# Nanobody mutations against a Halonotius output domain protein

The target was a halobacterial output domain-containing protein from Halonotius, possibly just one domain of it. The site was largely helical and mixed aromatic and aliphatic side chains with polar ones. All structures and outcomes here were computed, so every verdict on binding is a prediction from a modelled interface and never a measurement.

Target sequence: MDATHLDDALREAFDSPAADRRVVVRQATDLAAVGKPEADRGVALSVDDIVDNLQDAPDGADLVDRWNWWLGALELAYGGYQHFTVQAKAGDPALDT

Starting nanobody (VHH): QVQLQESGGGLVQPGGSLRLSCAASGDVDSIALVGWYRQSPGKQRELVATINSLGTTYHVYSVKGRFTISRENAKNAWYLQMNSLKPEDTGVYYCHALDKSFRWSWGQGTQVTVSS

Residues are numbered sequentially along each chain, without an antibody numbering scheme. At the start, the binder's CDR3 reached toward the target's Arg41, Asn53, Trp70 and Leu74. CDR1 lay near the target's Ala77 and Tyr78, and framework residues covered its Trp69. Each design was made from, and compared with, the best so far, called the parent.

## L33R, L98D and F102L

Combining L33R in CDR1 with L98D and F102L in CDR3 was predicted to diminish binding. In the parent, these binder residues had covered a hydrophobic stretch of the target running from Ala73 to Tyr78. The mutant docked differently: its Arg33 and Asp98 formed salt bridges with the target's Asp30 and Arg26, while Leu102 met the target's Val23, Val86 and Ala88. The new charges probably suited the original patch poorly, though no mutation could be blamed individually.

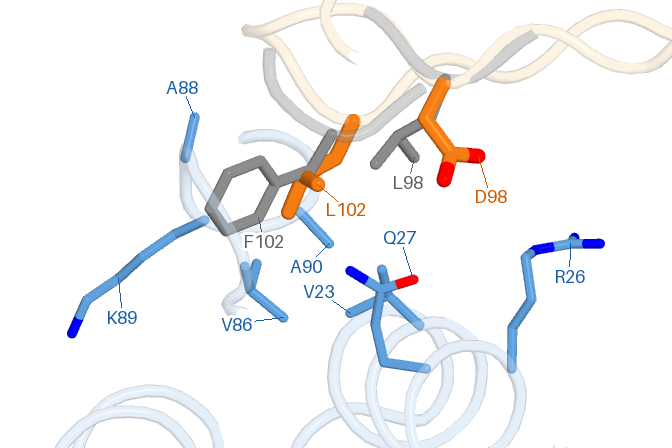
F102L and L98D near the target's Val23, Arg26 and Val86, with the old binder laid onto the new pose, old side chains gray, new ones orange and target residues blue. The close-ups each come from a single predicted structure, whose polar contacts are dashed; a bond that most other predictions lack is treated as absent in the text.

## F102T

On its own, F102T was predicted to be strongly deleterious. The binder's Phe102 had nestled among the target's Pro37, Asp40, Arg41, Trp70, Leu74, Tyr78 and Tyr81, its backbone hydrogen-bonding to Asn53 and Trp70. Threonine kept no lasting contact, and framework packing on the target's Trp69 also vanished. The ring seemed to be an anchor that a small polar side chain could not replace.

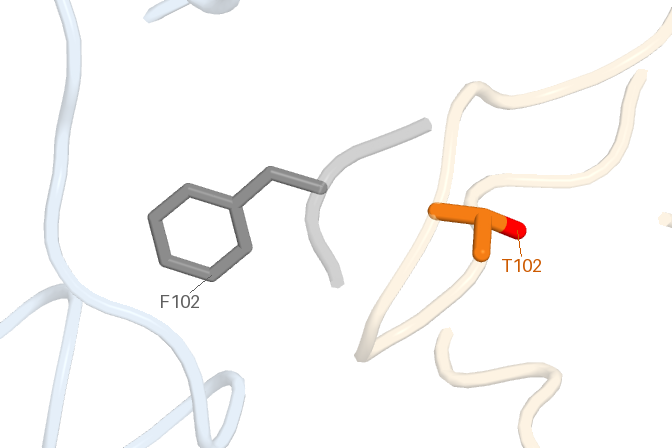
F102T, with the old binder laid onto the new pose and no target residue close enough to draw.

## L33A and S101R

The design carrying L33A in CDR1 and S101R in CDR3 underperformed in silico. The binder's Leu33 had spanned the target's Ala73, Leu76 and Ala77, whereas alanine reached only Ala77. Arg101 kept serine's backbone hydrogen bond to the target's Arg41. Reduced hydrophobic cover was a plausible cause, but placing one arginine near another might also have contributed.

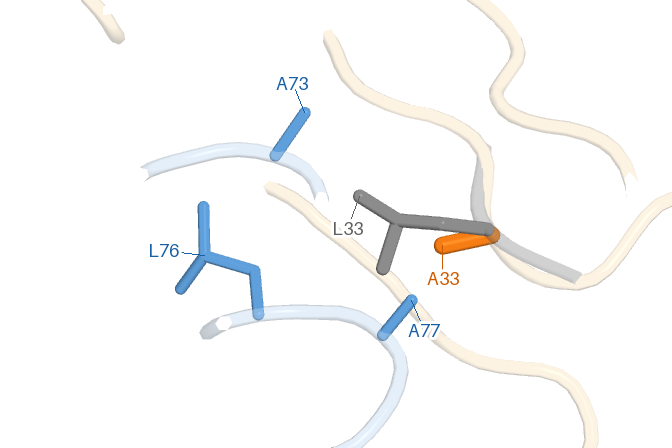
L33A beside the target's Ala73, Leu76 and Ala77.

## L98G and F102H

With L98G and F102H in CDR3, the modelled interface deteriorated sharply. No reliable pose emerged. Glycine removed the side chain that had rested on the target's Ala73 and Leu74, and histidine offered a smaller, more polar ring to the pocket by Trp70. Either change could have undermined the loop's hold.

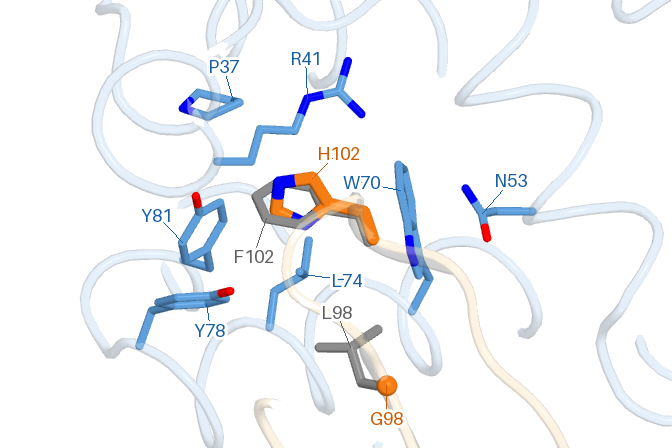
F102H and L98G laid onto the parent's pose, near the target's Arg41, Trp70 and Leu74.

## A32L and F102I

Pairing A32L in CDR1 with F102I was predicted to diminish binding greatly. The model could not place this binder with confidence. Leucine added bulk where alanine had touched the target's Tyr78, and isoleucine swapped the flat ring at 102 for a branched chain. Hydrophobicity alone was apparently insufficient, although the two effects were not separated.

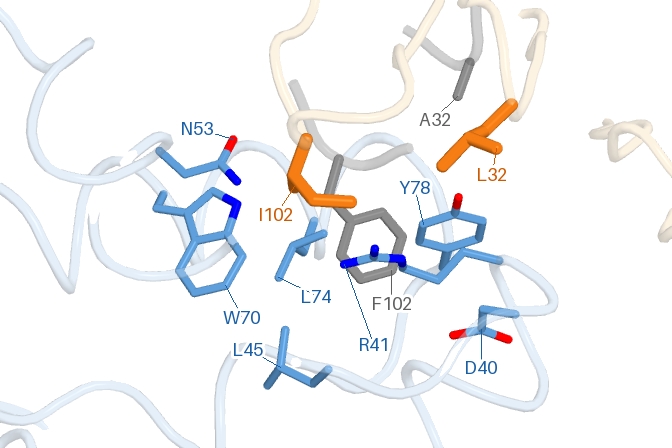
F102I and A32L with the target's Arg41, Trp70, Leu74 and Tyr78.

## L98Y and W104F

Together, L98Y and W104F in CDR3 were predicted to boost binding, and this design became the parent. Tyr98 still packed against the target's Leu74, as leucine had, but also reached Asn53 and Trp70 and hydrogen-bonded to both. Trp104 had touched the target's Asp56, Ala57, Trp69 and Trp70 and bonded to the Asn53 backbone; phenylalanine only leaned on Asn53 and Asp56.

Elsewhere, the binder's Asn52 and His96 gained hydrogen bonds to the target's Leu76 backbone and Asp56, respectively, while Phe102 lost its backbone bond to Trp70. The smaller ring at 104 may have made room for tyrosine, so the credit belonged to the pair.

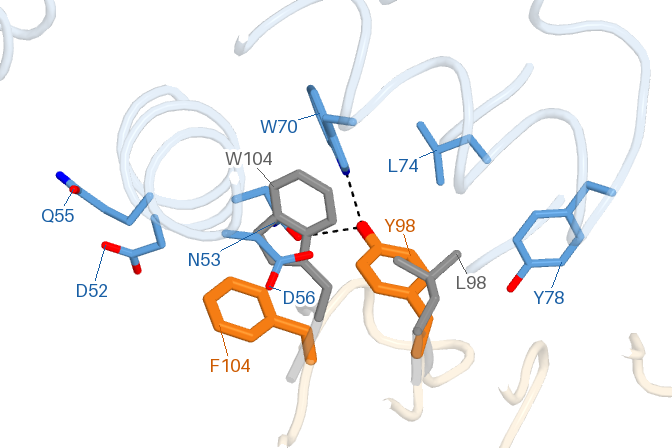
W104F and L98Y near the target's Asn53, Asp56, Trp70 and Leu74.

## L33A, F102I and F104I

This parent's triple mutant, L33A, F102I and F104I, underperformed badly in silico. It yielded no dependable pose. The mutations trimmed CDR1's cover of the target's Leu76 and removed the CDR3 rings facing Trp70 and Asp56, plausibly sacrificing too much packing at once.

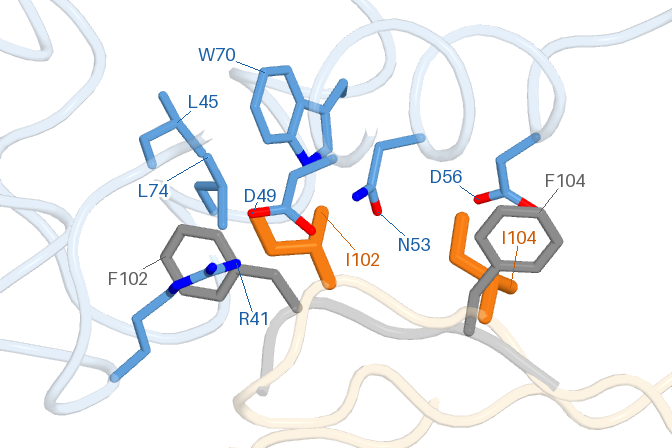
F102I and F104I laid onto the parent's pose, near the target's Asn53, Asp56 and Trp70.

## L33Y, N52A and Y98T

The modelled interface deteriorated severely under L33Y, N52A and Y98T, one mutation in each CDR. The docking became uncertain. Alanine could not reproduce the side-chain hydrogen bonding of the binder's Asn52, which had engaged the target backbone at Leu76 and Ala77. Threonine was probably too short to reach the target's Asn53 and Trp70, and Tyr33 may have crowded the helix.

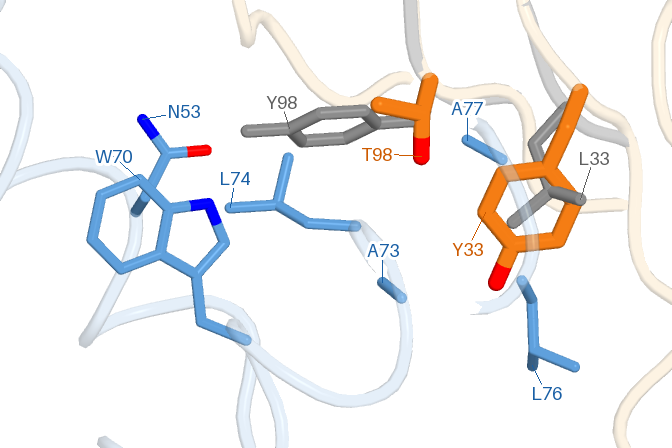
L33Y and Y98T laid onto the parent's pose, near the target's Asn53, Trp70, Leu76 and Ala77.

## D29S, V34L and K100R

D29S and V34L in CDR1, with K100R in CDR3, were predicted to be beneficial, and all were carried forward. Neither CDR1 position touched the target consistently before or after, and Arg100, like lysine, only grazed the target's Arg41 and Tyr78.

The contacts shifted elsewhere. The binder's Tyr37 gained a hydrogen bond to the target's Trp69, and Phe104 settled against Trp69 and Ala73. Meanwhile, the binder's His96 lost its bond to Asp56, and Asn52 its bond to Ala77. An indirect effect on loop shape was possible, but the contacts did not identify a cause.

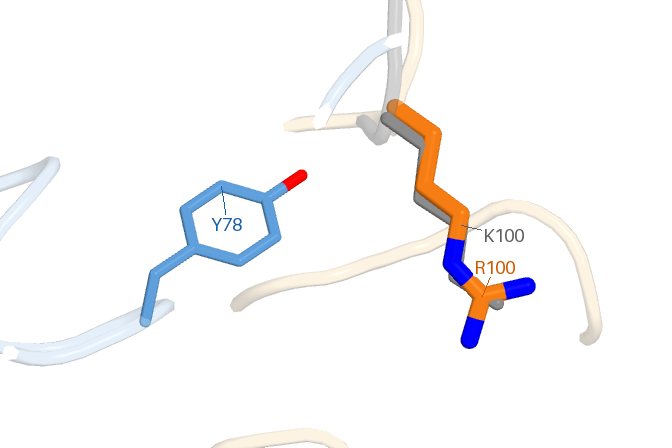
K100R beside the target's Tyr78.

## L33T and F102M

L33T with F102M was predicted to be highly deleterious. No convincing pose was found. Threonine put a shorter, polar side chain over the target's Ala73, Leu76 and Ala77, while flexible methionine may have lacked the shape needed between its Trp70 and Tyr78.

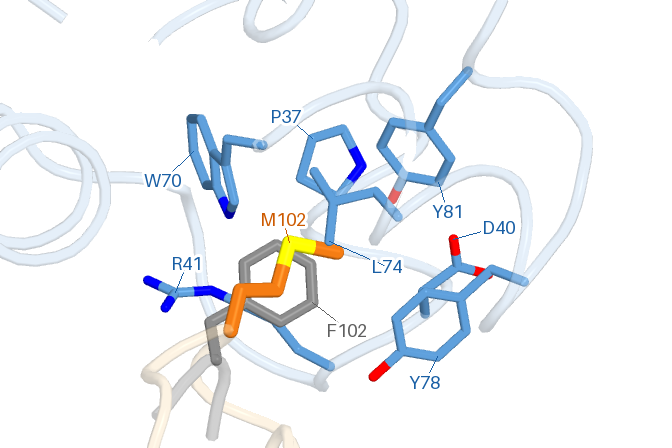
F102M among the target's Pro37, Arg41, Trp70 and Tyr78.

## F102W

The single mutation F102W was predicted to diminish binding. Tryptophan retained phenylalanine's packing partners, added the target's Tyr81 and hydrogen-bonded to Tyr78. However, the neighboring binder residue Ser101 lost its backbone bond to the target's Arg41. The larger ring may have nudged the loop out of position despite its extra contacts.

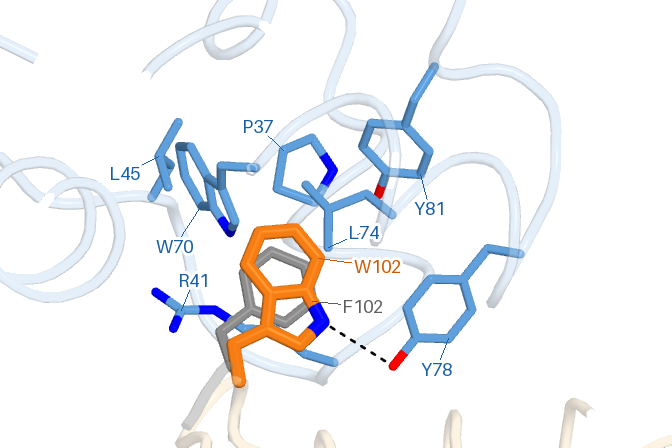
F102W among the target's Arg41, Trp70, Tyr78 and Tyr81.

## Y98V and R100S

Introducing Y98V and R100S into CDR3 made the modelled interface deteriorate markedly. Valine gave up tyrosine's hydrogen bonds to the target's Asn53 and Trp70 and merely brushed Ala73 and Leu74. Ser100 stayed as peripheral as arginine had been. The binder's Gln44 and Trp106 also lost their respective bonds to the target's Asp59 backbone and Asp56. Position 98 was the likelier culprit, though it was not tested alone.

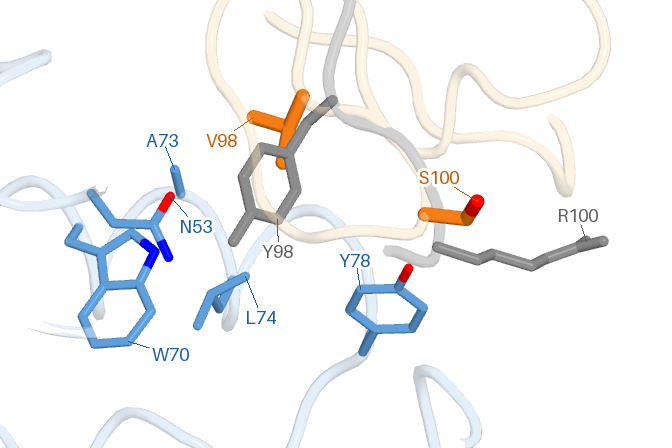
Y98V and R100S near the target's Asn53, Trp70, Leu74 and Tyr78.

## T57K and Y98F

A design with T57K in CDR2 and Y98F underperformed its parent in silico. Neither residue at 57 made a steady contact. Phe98 packed against the target's Trp70, Ala73, Leu74 and Ala77 but had no hydroxyl for bonding to Asn53 and Trp70. Hydrogen bonds from the binder's Ser101 and Trp106 disappeared too. This suggested that the hydroxyl mattered, although lysine's share was unknown.

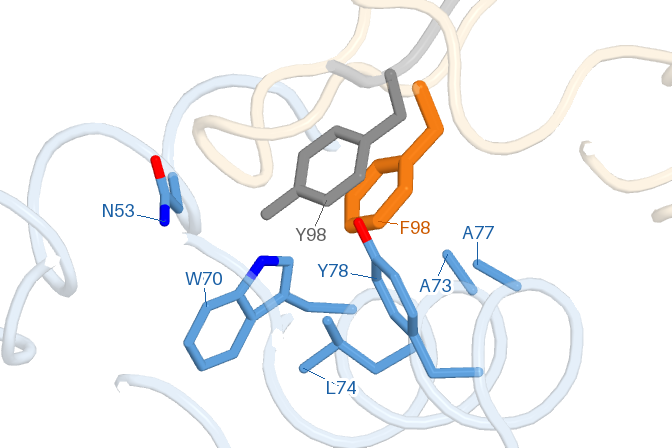
Y98F near the target's Asn53, Trp70, Ala73 and Leu74.

## Y98F and F104W

Y98F combined with F104W, which restored the starting tryptophan, was predicted to diminish binding substantially. Phe98 again traded hydrogen bonds for packing. Trp104 kept contact with the target's Asp56, Trp69 and Ala73 and added a backbone bond to Asp56, but no longer touched Trp70. Bonds formed at the binder's Asn52 and Phe102, while others broke at Gln44, Ser101 and Trp106. The result was consistent with Tyr98 and Phe104 working as a pair.

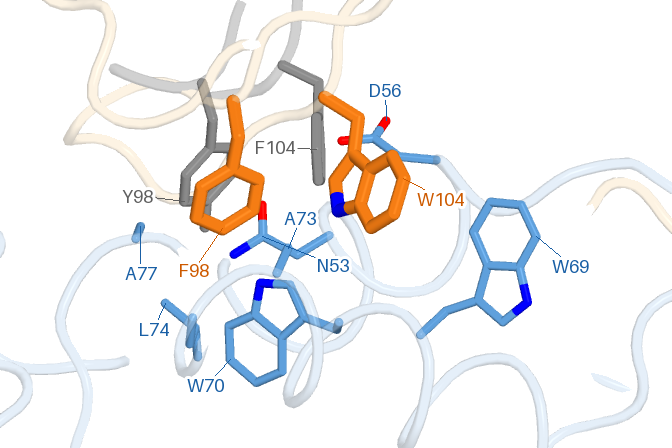
F104W and Y98F near the target's Asn53, Asp56, Trp69 and Trp70.

## T57I

With only T57I in CDR2, the design outperformed its parent in silico and replaced it. Isoleucine kept threonine's branched shape without its hydroxyl. Neither made a persistent contact with the target, so the contacts left the gain unexplained.

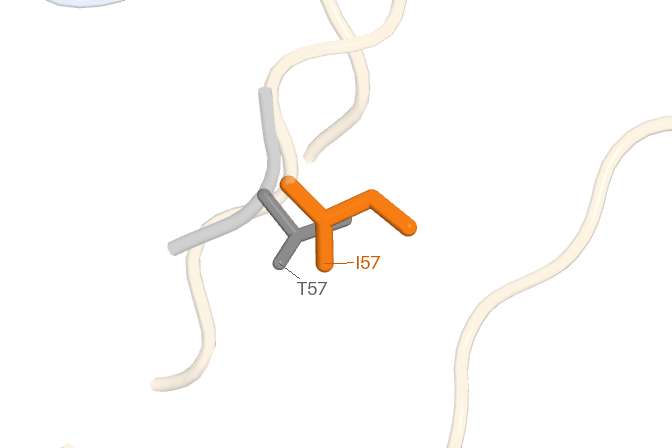
T57I, with no target residue close enough to draw.

## A32W, L33R and D99L

A32W and L33R in CDR1, with D99L in CDR3, were predicted to be strongly deleterious. No trustworthy pose remained. Tryptophan may have crowded the target's Tyr78, and arginine brought a charge to the nonpolar patch around its Leu76. The binder's Asp99 had only skimmed Tyr78, leaving that mutation's role unclear.

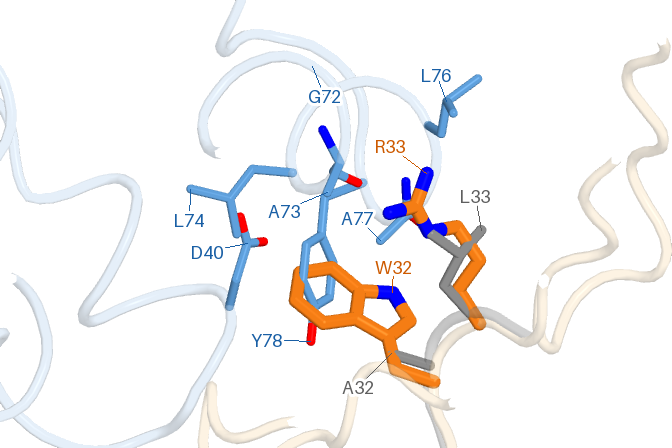
L33R and A32W laid onto the parent's pose, near the target's Ala73, Leu76, Ala77 and Tyr78.

## What the predictions favored

The best design carried D29S, V34L, T57I, L98Y, K100R and W104F. It far outperformed the start in silico, with a confidently modelled interface.

Final sequence: QVQLQESGGGLVQPGGSLRLSCAASGDVSSIALLGWYRQSPGKQRELVATINSLGTIYHVYSVKGRFTISRENAKNAWYLQMNSLKPEDTGVYYCHAYDRSFRFSWGQGTQVTVSS

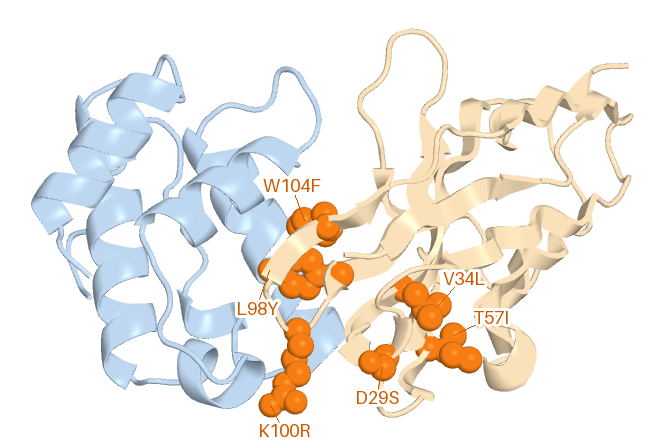
The final complex, with the target pale blue, the binder pale orange and side chains that differ from the start as orange spheres.

The predictions favored an aromatic CDR3. Phe102 filled the target's pocket between Pro37, Arg41, Leu45, Trp70, Leu74 and Tyr78, and every design replacing it fared worse. Tyr98 supplied both packing and hydrogen bonding at the target's Asn53 and Trp70, accompanied by Phe104 against Asp56, Trp69 and Ala73.

Around that core, the favored binder kept a small Ala32 at the target's Tyr78, a hydrophobic Leu33 over Ala73, Leu76 and Ala77, and a polar Asn52 at the Leu76 backbone. Its framework residues Tyr37, Gln44, Arg45 and Trp106 held the region of the target's Asp56, Pro58, Asp59 and Trp69. Ile57 helped without a clear structural reason.

The models argued against shrinking or enlarging the ring at 102. More tentatively, since these changes came only in combinations, they disfavored losing the hydroxyl at 98, adding bulk at 32, and putting small, polar or charged side chains at 33.